Interviewer: The target is a PCI domain-containing protein from Sordariales.

Target sequence: MEQAKALNALEPFLALSKSATSPRAAADLVVRATSAPNTYIFTELLQTPQIQALALSDEFSPYLTLLRIFCHGTYSSYLSTPGLPELNDAQRLKLRQLSLLTLAKKDGSSSNGASPALDYASLQKALDLPSRQALEELVISAIYAGLIKAQLNPKASRVQIDSVSPLRDVAPTTISSLLSSLKAWAGRCDATLESLSCQMTQLRAEADRRAARAAARAREVDALVEKEKTAVTSPQGQQAQQSQTSPVAAARRGTK

Starting minibinder sequence: SPHPGSPAGRYETTRALRQDIADVIDVVERADDAQDAGDDDTASELRIQVLKMLRMILIKFGV

The predicted pose of the binder on its target:
């Protein structure tokens, strides 16, 4: 249910885009979509004819540029680009969250033996945050939104990144980087499959050894029972119990 | 059927993920081919498909 809501978060805005025939209506739609909760992927909206038509309006073309920044840019990109509309609080929060995904992905992809960690001071600078508390609140909000899995380490002033959701839009200029990342991911899967295959082989071998030992012990016990039976049970155990009760006699000896 | 946490269950889940990643790689390569051929409409549609496929992987595997 929650995942279905995330998948459909842009759908109302896509529907509205079909009737946004004026530049003002299209610009308002950009603001509404980038302000909306649980909406993080904007590529389909960006590619609609109504939104692309903003490029033809000098007054409203900054909203097209703004939407591009929400697709694959950062908060630093926003600050460094002149002439863009002022962001509301919801938009600032969202762009900072999306920027955190980008920053975490860079460090996570370069981590080898040490856990990827992002320094508080670097994050505050990149995200234009005034305090450590503001940074910690932002990271917590991103965790609750399901954008990242991370741990705060206030004592070390670092954010430990465990994983990053692949929710940022794919820019045309990043295709070769995406392809490299996907192939690396596939390689990690191949290594995991090999490791699990080895584990399953080892478990099967252990089970076979245990079964063989149990079978050998069972044969040893059966031999001792038969030796005890021939030494104690003489033919004087006549069929006073009648041979018609053979099942009873078999139960008394146990099965081989 | 194996429990998801057992080695066999983890193998089946990882194999399914690996296949889905291979499918995404194929679509990315097709998008690149369309871009090289100058078919911008096809390339754009395939890039949108890549995003949808990646979102489905997130849902299916919790990554």
């Amino acid at each position: 249910m929650e995942q279905a809501k995330a998948l459909n978060a842009l759908e109302p805005f896509l529907a509205l885009s079909k009737s946004a025939t004026s530049p003002r209506a299209a610009a308002d739609l950009v603001v509404r979509a980038t302000s909306a909760p649980n909406t993080y992927i904007f590529t389909e909206l960006l590619q609609t004819p109504q939104i692309q038509a903003l490029a033809l309006s000098d007054e409203f073309s900054p909203y097209l540029t703004l939407l591009r920044i929400f697709c694959h840019g950062t908060y630093s990109s926003y600050l460094s680009t002149p002439g863009l509309p002022e962001l509301n609080d919801a938009q600032r929060l969202k762009l900072r969250q999306l920027s955190l995904l980008t920053l975490a992905k860079k460090d996570g992809s370069s981590s080898n033996g040490a856990s990827p960690a992002l320094d508080y001071a670097s994050l505050q600078k990149a995200l234009d945050l005034p305090s450590r508390q503001a940074l910690e609140e932002l990271v917590i909000s991103a965790i609750y939104a399901g954008l990242i899995k991370a741990q705060l380490n206030p004592k070390a002033s670092r954010v430990q990144i465990d994983s990053v959701s692949p929710l940022r839009d794919v820019a045309p200029t990043t295709i070769s980087s995406l392809l490299s990342s996907l192939k690396a991911w596939a390689g990690r899967c191949d290594a995991t499959l090999e490791s699990l295959s080895c584990q399953m082989t080892q478990l099967r071998a252990e089970a076979d050894r245990r079964a063989a030992r149990a079978a050998a012990r069972a044969r040893e016990v059966d031999a001792l029972v038969e030796k005890e039976k021939t030494a104690v049970t003489s033919p004087q155990g006549q069929q006073a119990q009648q041979s018609q009760t053979s099942p009873v006699a078999a139960a008394r000896r146990g099965t081989k | 059927s194996p429990h998801p946490g057992s080695p066999a269950g983890r193998y089946e889940t990882t194999r399914a993920l690996r296949q889905d990643i291979a499918d995404v790689i194929d679509v990315v390569e097709r998008a690149d081919d369309a871009q090289d051929a100058g078919d911008d409409d096809t390339a754009s549609e395939l890039r949108i498909q890549v995003l949808k496929m990646l979102r489905m992987i997130l849902i299916k595997f919790g990554v």

Designer: All the structures and binding outcomes here are computed predictions, not measurements.

Interviewer: What happens to binding with S44A, in the binder's second helix?

Designer: It likely stays put, so the parent sequence is unchanged. Serine hydrogen-bonds to target Q47, whereas alanine, lacking the hydroxyl, simply rests against it. Binder L58 also picks up target P166. The hydrogen bond appears dispensable.

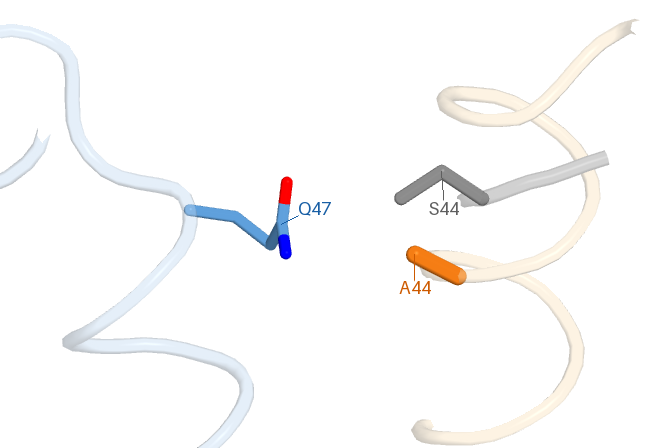
Binder substitution S44A beside target Q47, with the old side chain gray, the new one orange and target residues blue. Throughout, dashed lines are the polar contacts of just the one model drawn; the text follows the consensus of the predictions, so the two can differ.

Interviewer: True or false: R47M, in the same helix, strengthens binding.

Designer: False; predicted binding is essentially unchanged. Arginine lies against target P172 and I175, and methionine keeps I175 while trading P172 for V170. Binder V28 and Q35 gain contacts with target L182 and I175, respectively, but with no net benefit, so arginine stays.

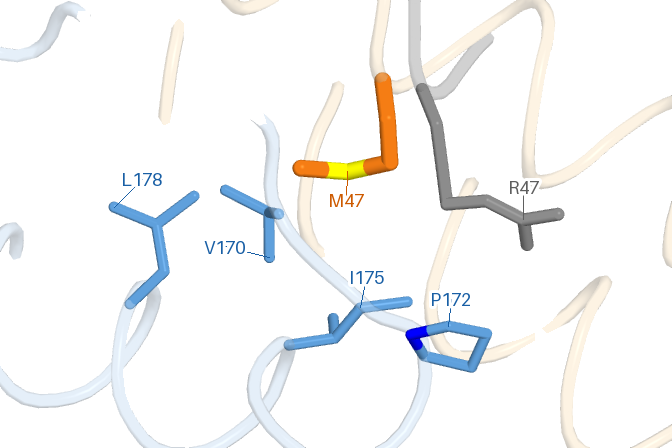
R47M with target V170, P172, I175 and L178.

Interviewer: Does V24T, in the binder's first helix, cost us anything?

Designer: No cost; binding is predicted to hold. Valine sits against target L182, which the similarly sized but more polar threonine only grazes. Loosening that contact seems tolerable, but the substitution isn't carried forward.

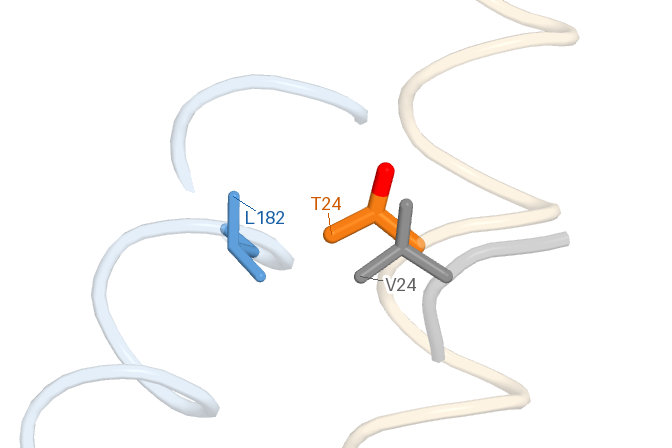
V24T beside target L182.

Interviewer: If the S44N variant were built, would it beat the parent sequence?

Designer: Probably not; they'd be even. Asparagine only brushes target Q47, where serine makes a hydrogen bond, and binder R47 loses touch with target I175. Serine stays, though this again suggests its hydrogen bond contributes little.

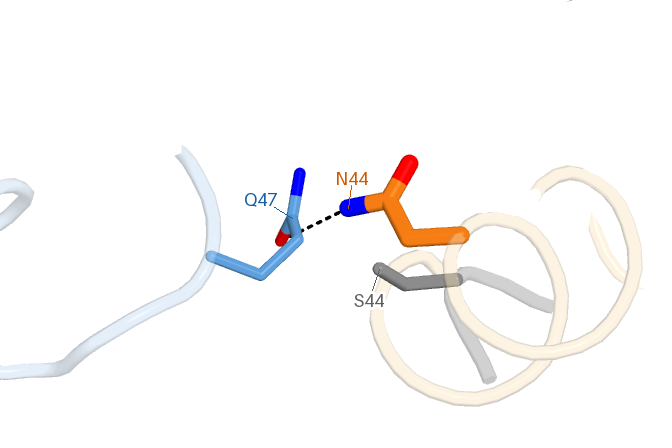
S44N beside target Q47.

Interviewer: What happens to binding with V28F, in the first helix?

Designer: It likely stays level, and we keep valine. Valine touches target L179, while the larger ring also reaches I175 and L178. Elsewhere, binder R55 gains a salt bridge to target E11 but leaves target I41, and binder K52 loses its salt bridge to target E44. The gains and losses may cancel.

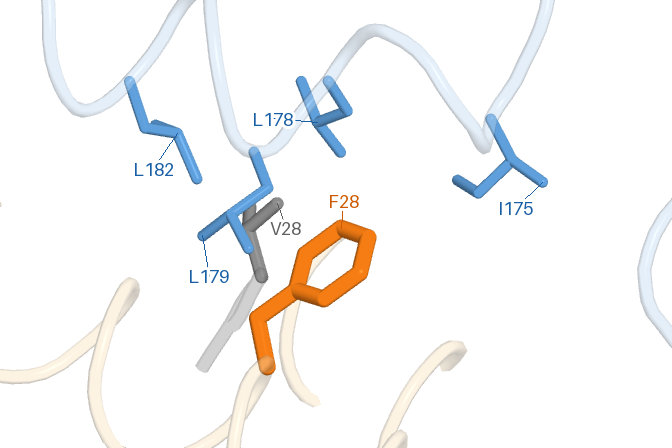
V28F with target I175, L178, L179 and L182.

Interviewer: True or false: R47W/M56F, both in the second helix, strengthens binding.

Designer: False; computed binding is about the same, and neither is kept. Tryptophan retains arginine's contact with target I175 and exchanges P172 for V170 and L178. Binder position 56 has no consistent target partner as either methionine or phenylalanine. Adding these aromatic rings together brings no evident advantage.

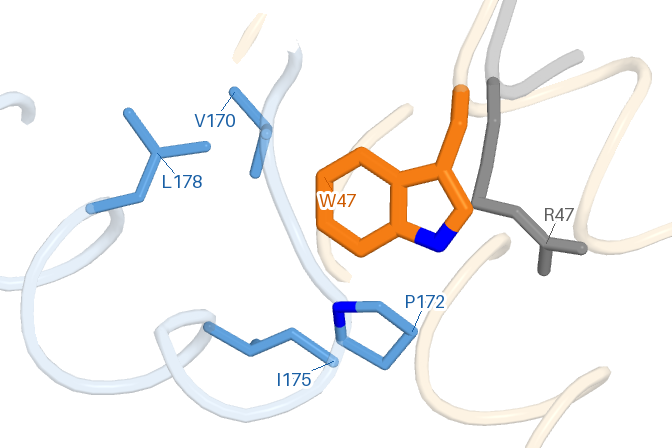
R47W with target V170, P172, I175 and L178.

Interviewer: Does Y11L/V50Y, with a substitution in each helix, cost us anything?

Designer: No, modelled binding holds, and the parent sequence stands. Leucine covers target L193, L196 and M200 just as tyrosine does, so that hydrophobic patch may not require a ring. At binder position 50, tyrosine settles against target L178, which valine hardly reaches. Other contacts come and go, including the loss of binder R47's contact with target I175.

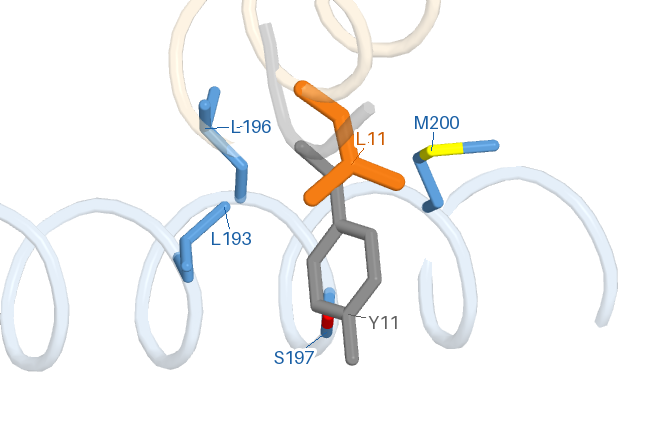
Y11L with target L193, L196, S197 and M200.

Interviewer: Would P7E/T14S, early in the first helix, beat the parent sequence?

Designer: Probably not; it would fall far short, so both are dropped. Binder position 7 touches target M200 either way. T14 nestles among target C189, T192 and L193, but serine keeps only L193. Losing threonine's methyl group is a plausible cause, although this trial can't separate that from replacing proline with a charged residue.

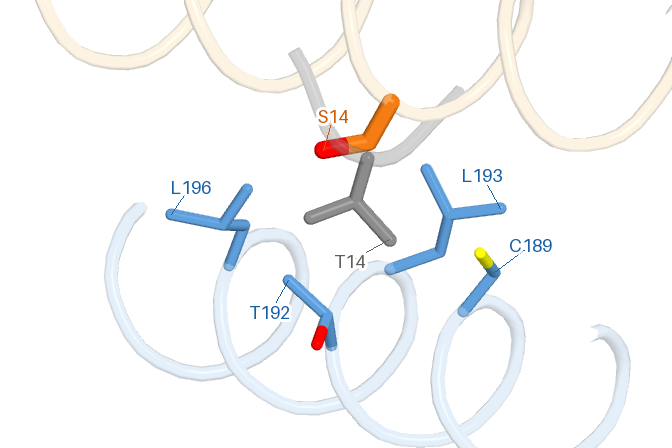
T14S with target C189, T192, L193 and L196.

Interviewer: What happens to binding in the I21F/R47Y variant?

Designer: It likely goes down, and the pair is set aside. I21, in the binder's first helix, meets target W185 and A186, and phenylalanine adds L182 and C189. However, binder L17 and V63 both lose target W185, while tyrosine at 47 keeps target I175 but gives up P172. The ring at 21 may crowd its neighbors away from the tryptophan, though either substitution could be responsible.

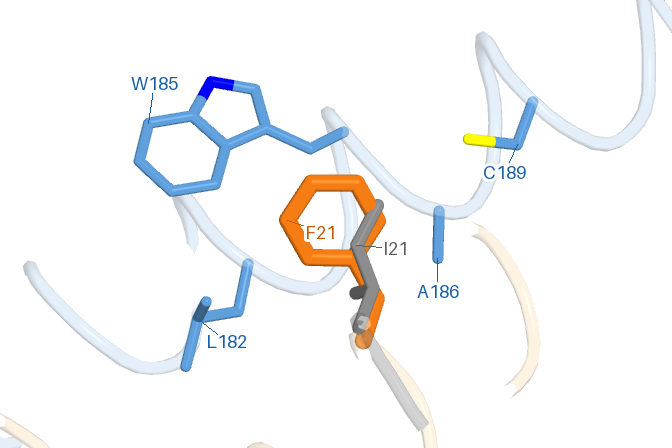
I21F with target L182, W185, A186 and C189.

Interviewer: True or false: R55I, in the second helix, strengthens binding.

Designer: True, predicted binding improves greatly, and this becomes the parent sequence. Arginine touches target I41 and forms a salt bridge with target E44. Isoleucine instead tucks against target Q3, L7 and L167. Binder K52 also gains target L7, binder V28 gains target L178, and binder R47 hydrogen-bonds to the backbone of target V170.

My inference is that a compact hydrophobic side chain suits the leucines there better than a long charged one. Giving up the salt bridge may be cheap because binder K52 still pairs with target E44.

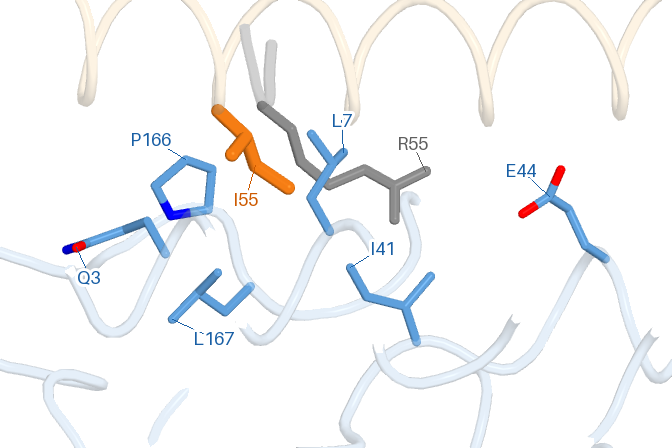
R55I with target Q3, L7, I41, E44, P166 and L167.

Interviewer: Does V28M cost this new parent sequence anything?

Designer: Yes, a large loss is predicted, so valine stays. Valine now contacts target I175, L178 and L179. Methionine keeps those and adds L182, while binder I57 loses target W185. The longer side chain might disturb packing further along, but the contacts don't readily explain so large a drop.

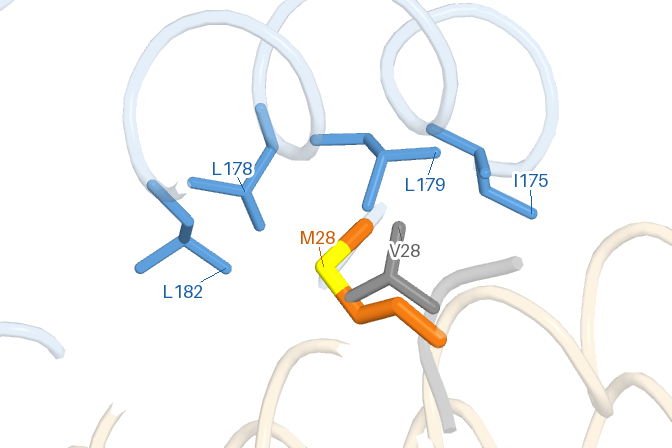
V28M with target I175, L178, L179 and L182.

Interviewer: Assuming R18I/D41L were built, would it beat the parent sequence?

Designer: Probably not; it should bind far more weakly, and neither is kept. R18, in the binder's first helix, lies along target A186, C189 and L193 and forms a salt bridge with D190. Isoleucine loses A186 and the charge pairing. Binder D41 only skims target Q47, and leucine there finds no lasting partner. The lost salt bridge is the likelier cause, though it isn't isolated.

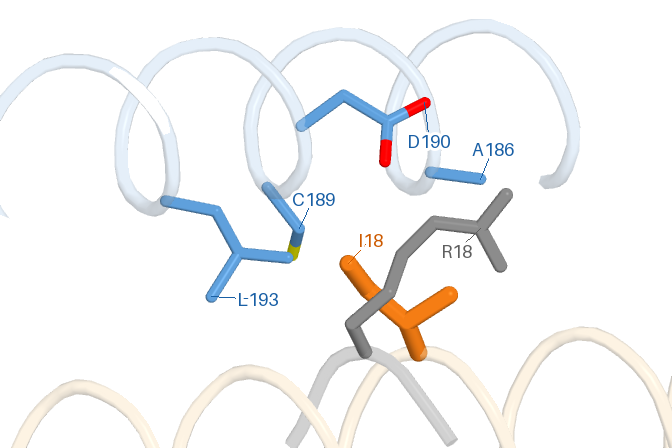
R18I with target A186, C189, D190 and L193.

Interviewer: What happens to binding with V28Y?

Designer: It likely drops sharply, so we retain valine. Tyrosine keeps target I175, L178 and L179 and adds a hydrogen bond to the I175 backbone. But binder D32 loses target I175, and binder Q35 loses both its packing and its backbone hydrogen bond with target P172. Size alone can't be the explanation, since phenylalanine is tolerated in the starting sequence. Perhaps the fit with I55 in the binder leaves less freedom at 28.

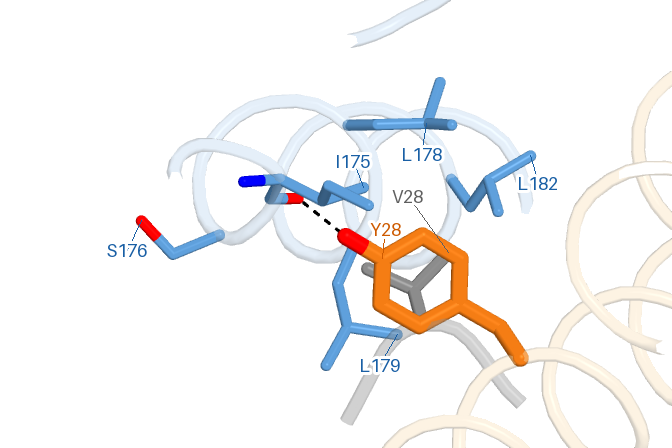
V28Y with target I175, S176, L178, L179 and L182.

Interviewer: True or false: R47V/K52G, both in the second helix, strengthens binding.

Designer: False; predicted binding gets much weaker, and the parent sequence stands. Valine still touches target V170 and I175, but loses P172 and the hydrogen bond to the V170 backbone. Glycine gives up lysine's contact with target L7 and its salt bridge to E44, and binder I48 comes away from target T43 and E44. Glycine also tends to destabilize helices, so several effects could contribute.

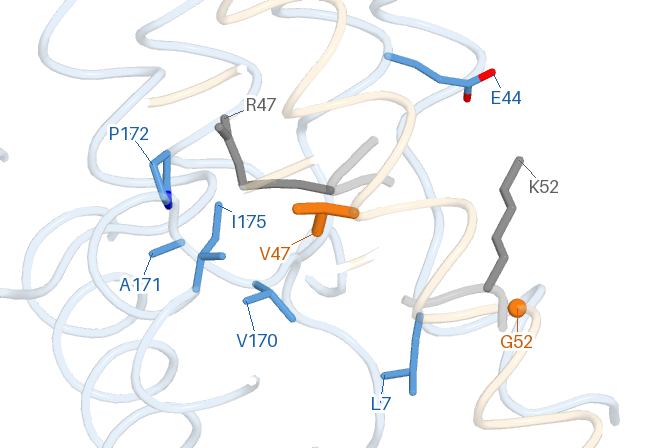
R47V/K52G with target L7, E44, V170, P172 and I175.

Interviewer: Does Y11I/I25E, in the first helix, cost us anything?

Designer: Yes, the expected loss is large, and both are discarded. In the parent sequence, Y11 covers target L193, L196 and M200, and I25 meets target L182 and K183. The variant can't be placed reliably on the target, so its contacts are unknown. Burying a charge against target L182 could be costly, but Y11I may contribute too.

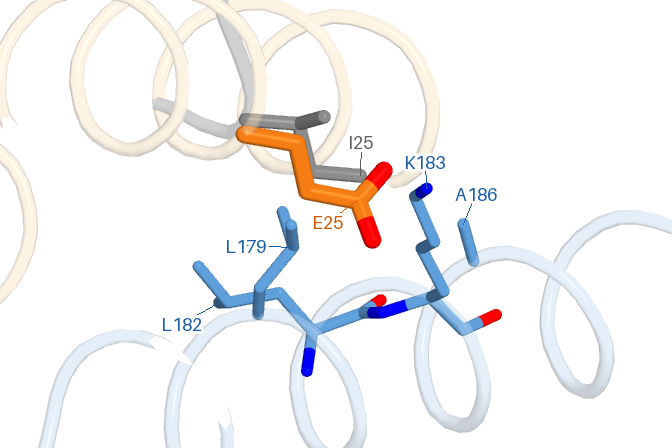
I25E, laid onto the parent sequence's pose, with target L179, L182, K183 and A186.

Interviewer: Would D32I/L58H, with a substitution in each helix, beat the parent sequence?

Designer: Most likely, yes, and both are carried forward. Aspartate at 32 touches target I175, while isoleucine spans I175 and L179, replacing a charge beside hydrophobic side chains. Leucine at 58 touches target P166. Histidine keeps that, adds S165 and Q3, and hydrogen-bonds to Q3. Binder L54 gains target L178 as binder V28 releases it. Each substitution looks suited to its surroundings, but neither can be credited alone.

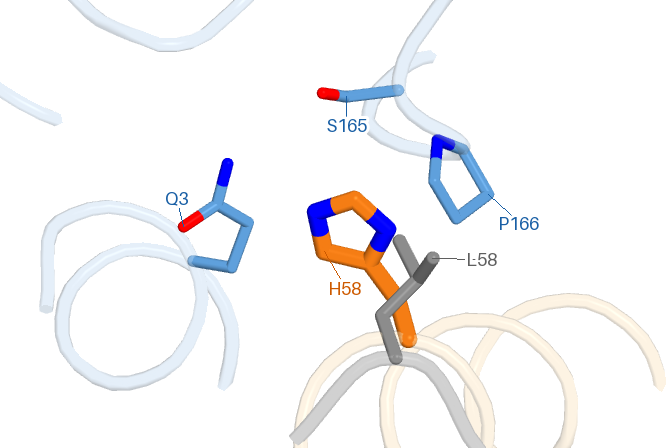
L58H with target Q3, S165 and P166.

Interviewer: Which design comes out best overall?

Designer: D32I/R55I/L58H, which is predicted to bind far better than the start and has a confidently modelled interface.

Its sequence: SPHPGSPAGRYETTRALRQDIADVIDVVERAIDAQDAGDDDTASELRIQVLKMLIMIHIKFGV

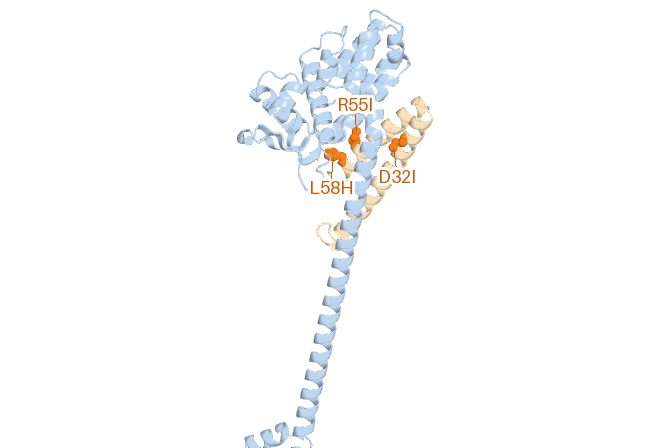
The whole final complex, with the target pale blue, the binder pale orange and the D32I/R55I/L58H side chains as orange spheres.

Interviewer: So what does this target want from a binder?

Designer: The predictions favor a largely hydrophobic face along the target helix from I175 to M200. Binder Y11, T14, L17, I21, I25, V28 and I32 supply it, while R18 and E29 pair with target D190 and K183, respectively.

On the binder's second helix, the clearest preference is isoleucine over arginine at 55, against target L7 and L167. Around it, the favored design has lysine at 52 for target E44, arginine at 47 for the target V170 backbone, and histidine at 58 for target Q3. Binder positions 24, 44 and 47 tolerate some change in the starting sequence, without predicted gain.

The predictions argue against methionine or tyrosine at binder position 28 once I55 is present. From paired substitutions, and so less certainly, they also discourage trimming T14, enlarging I21, putting a charge at 25, or removing the salt bridges of R18 and K52. They favor side chains that match the local chemistry and fit with their neighbors, since extra contacts alone often bring no predicted benefit.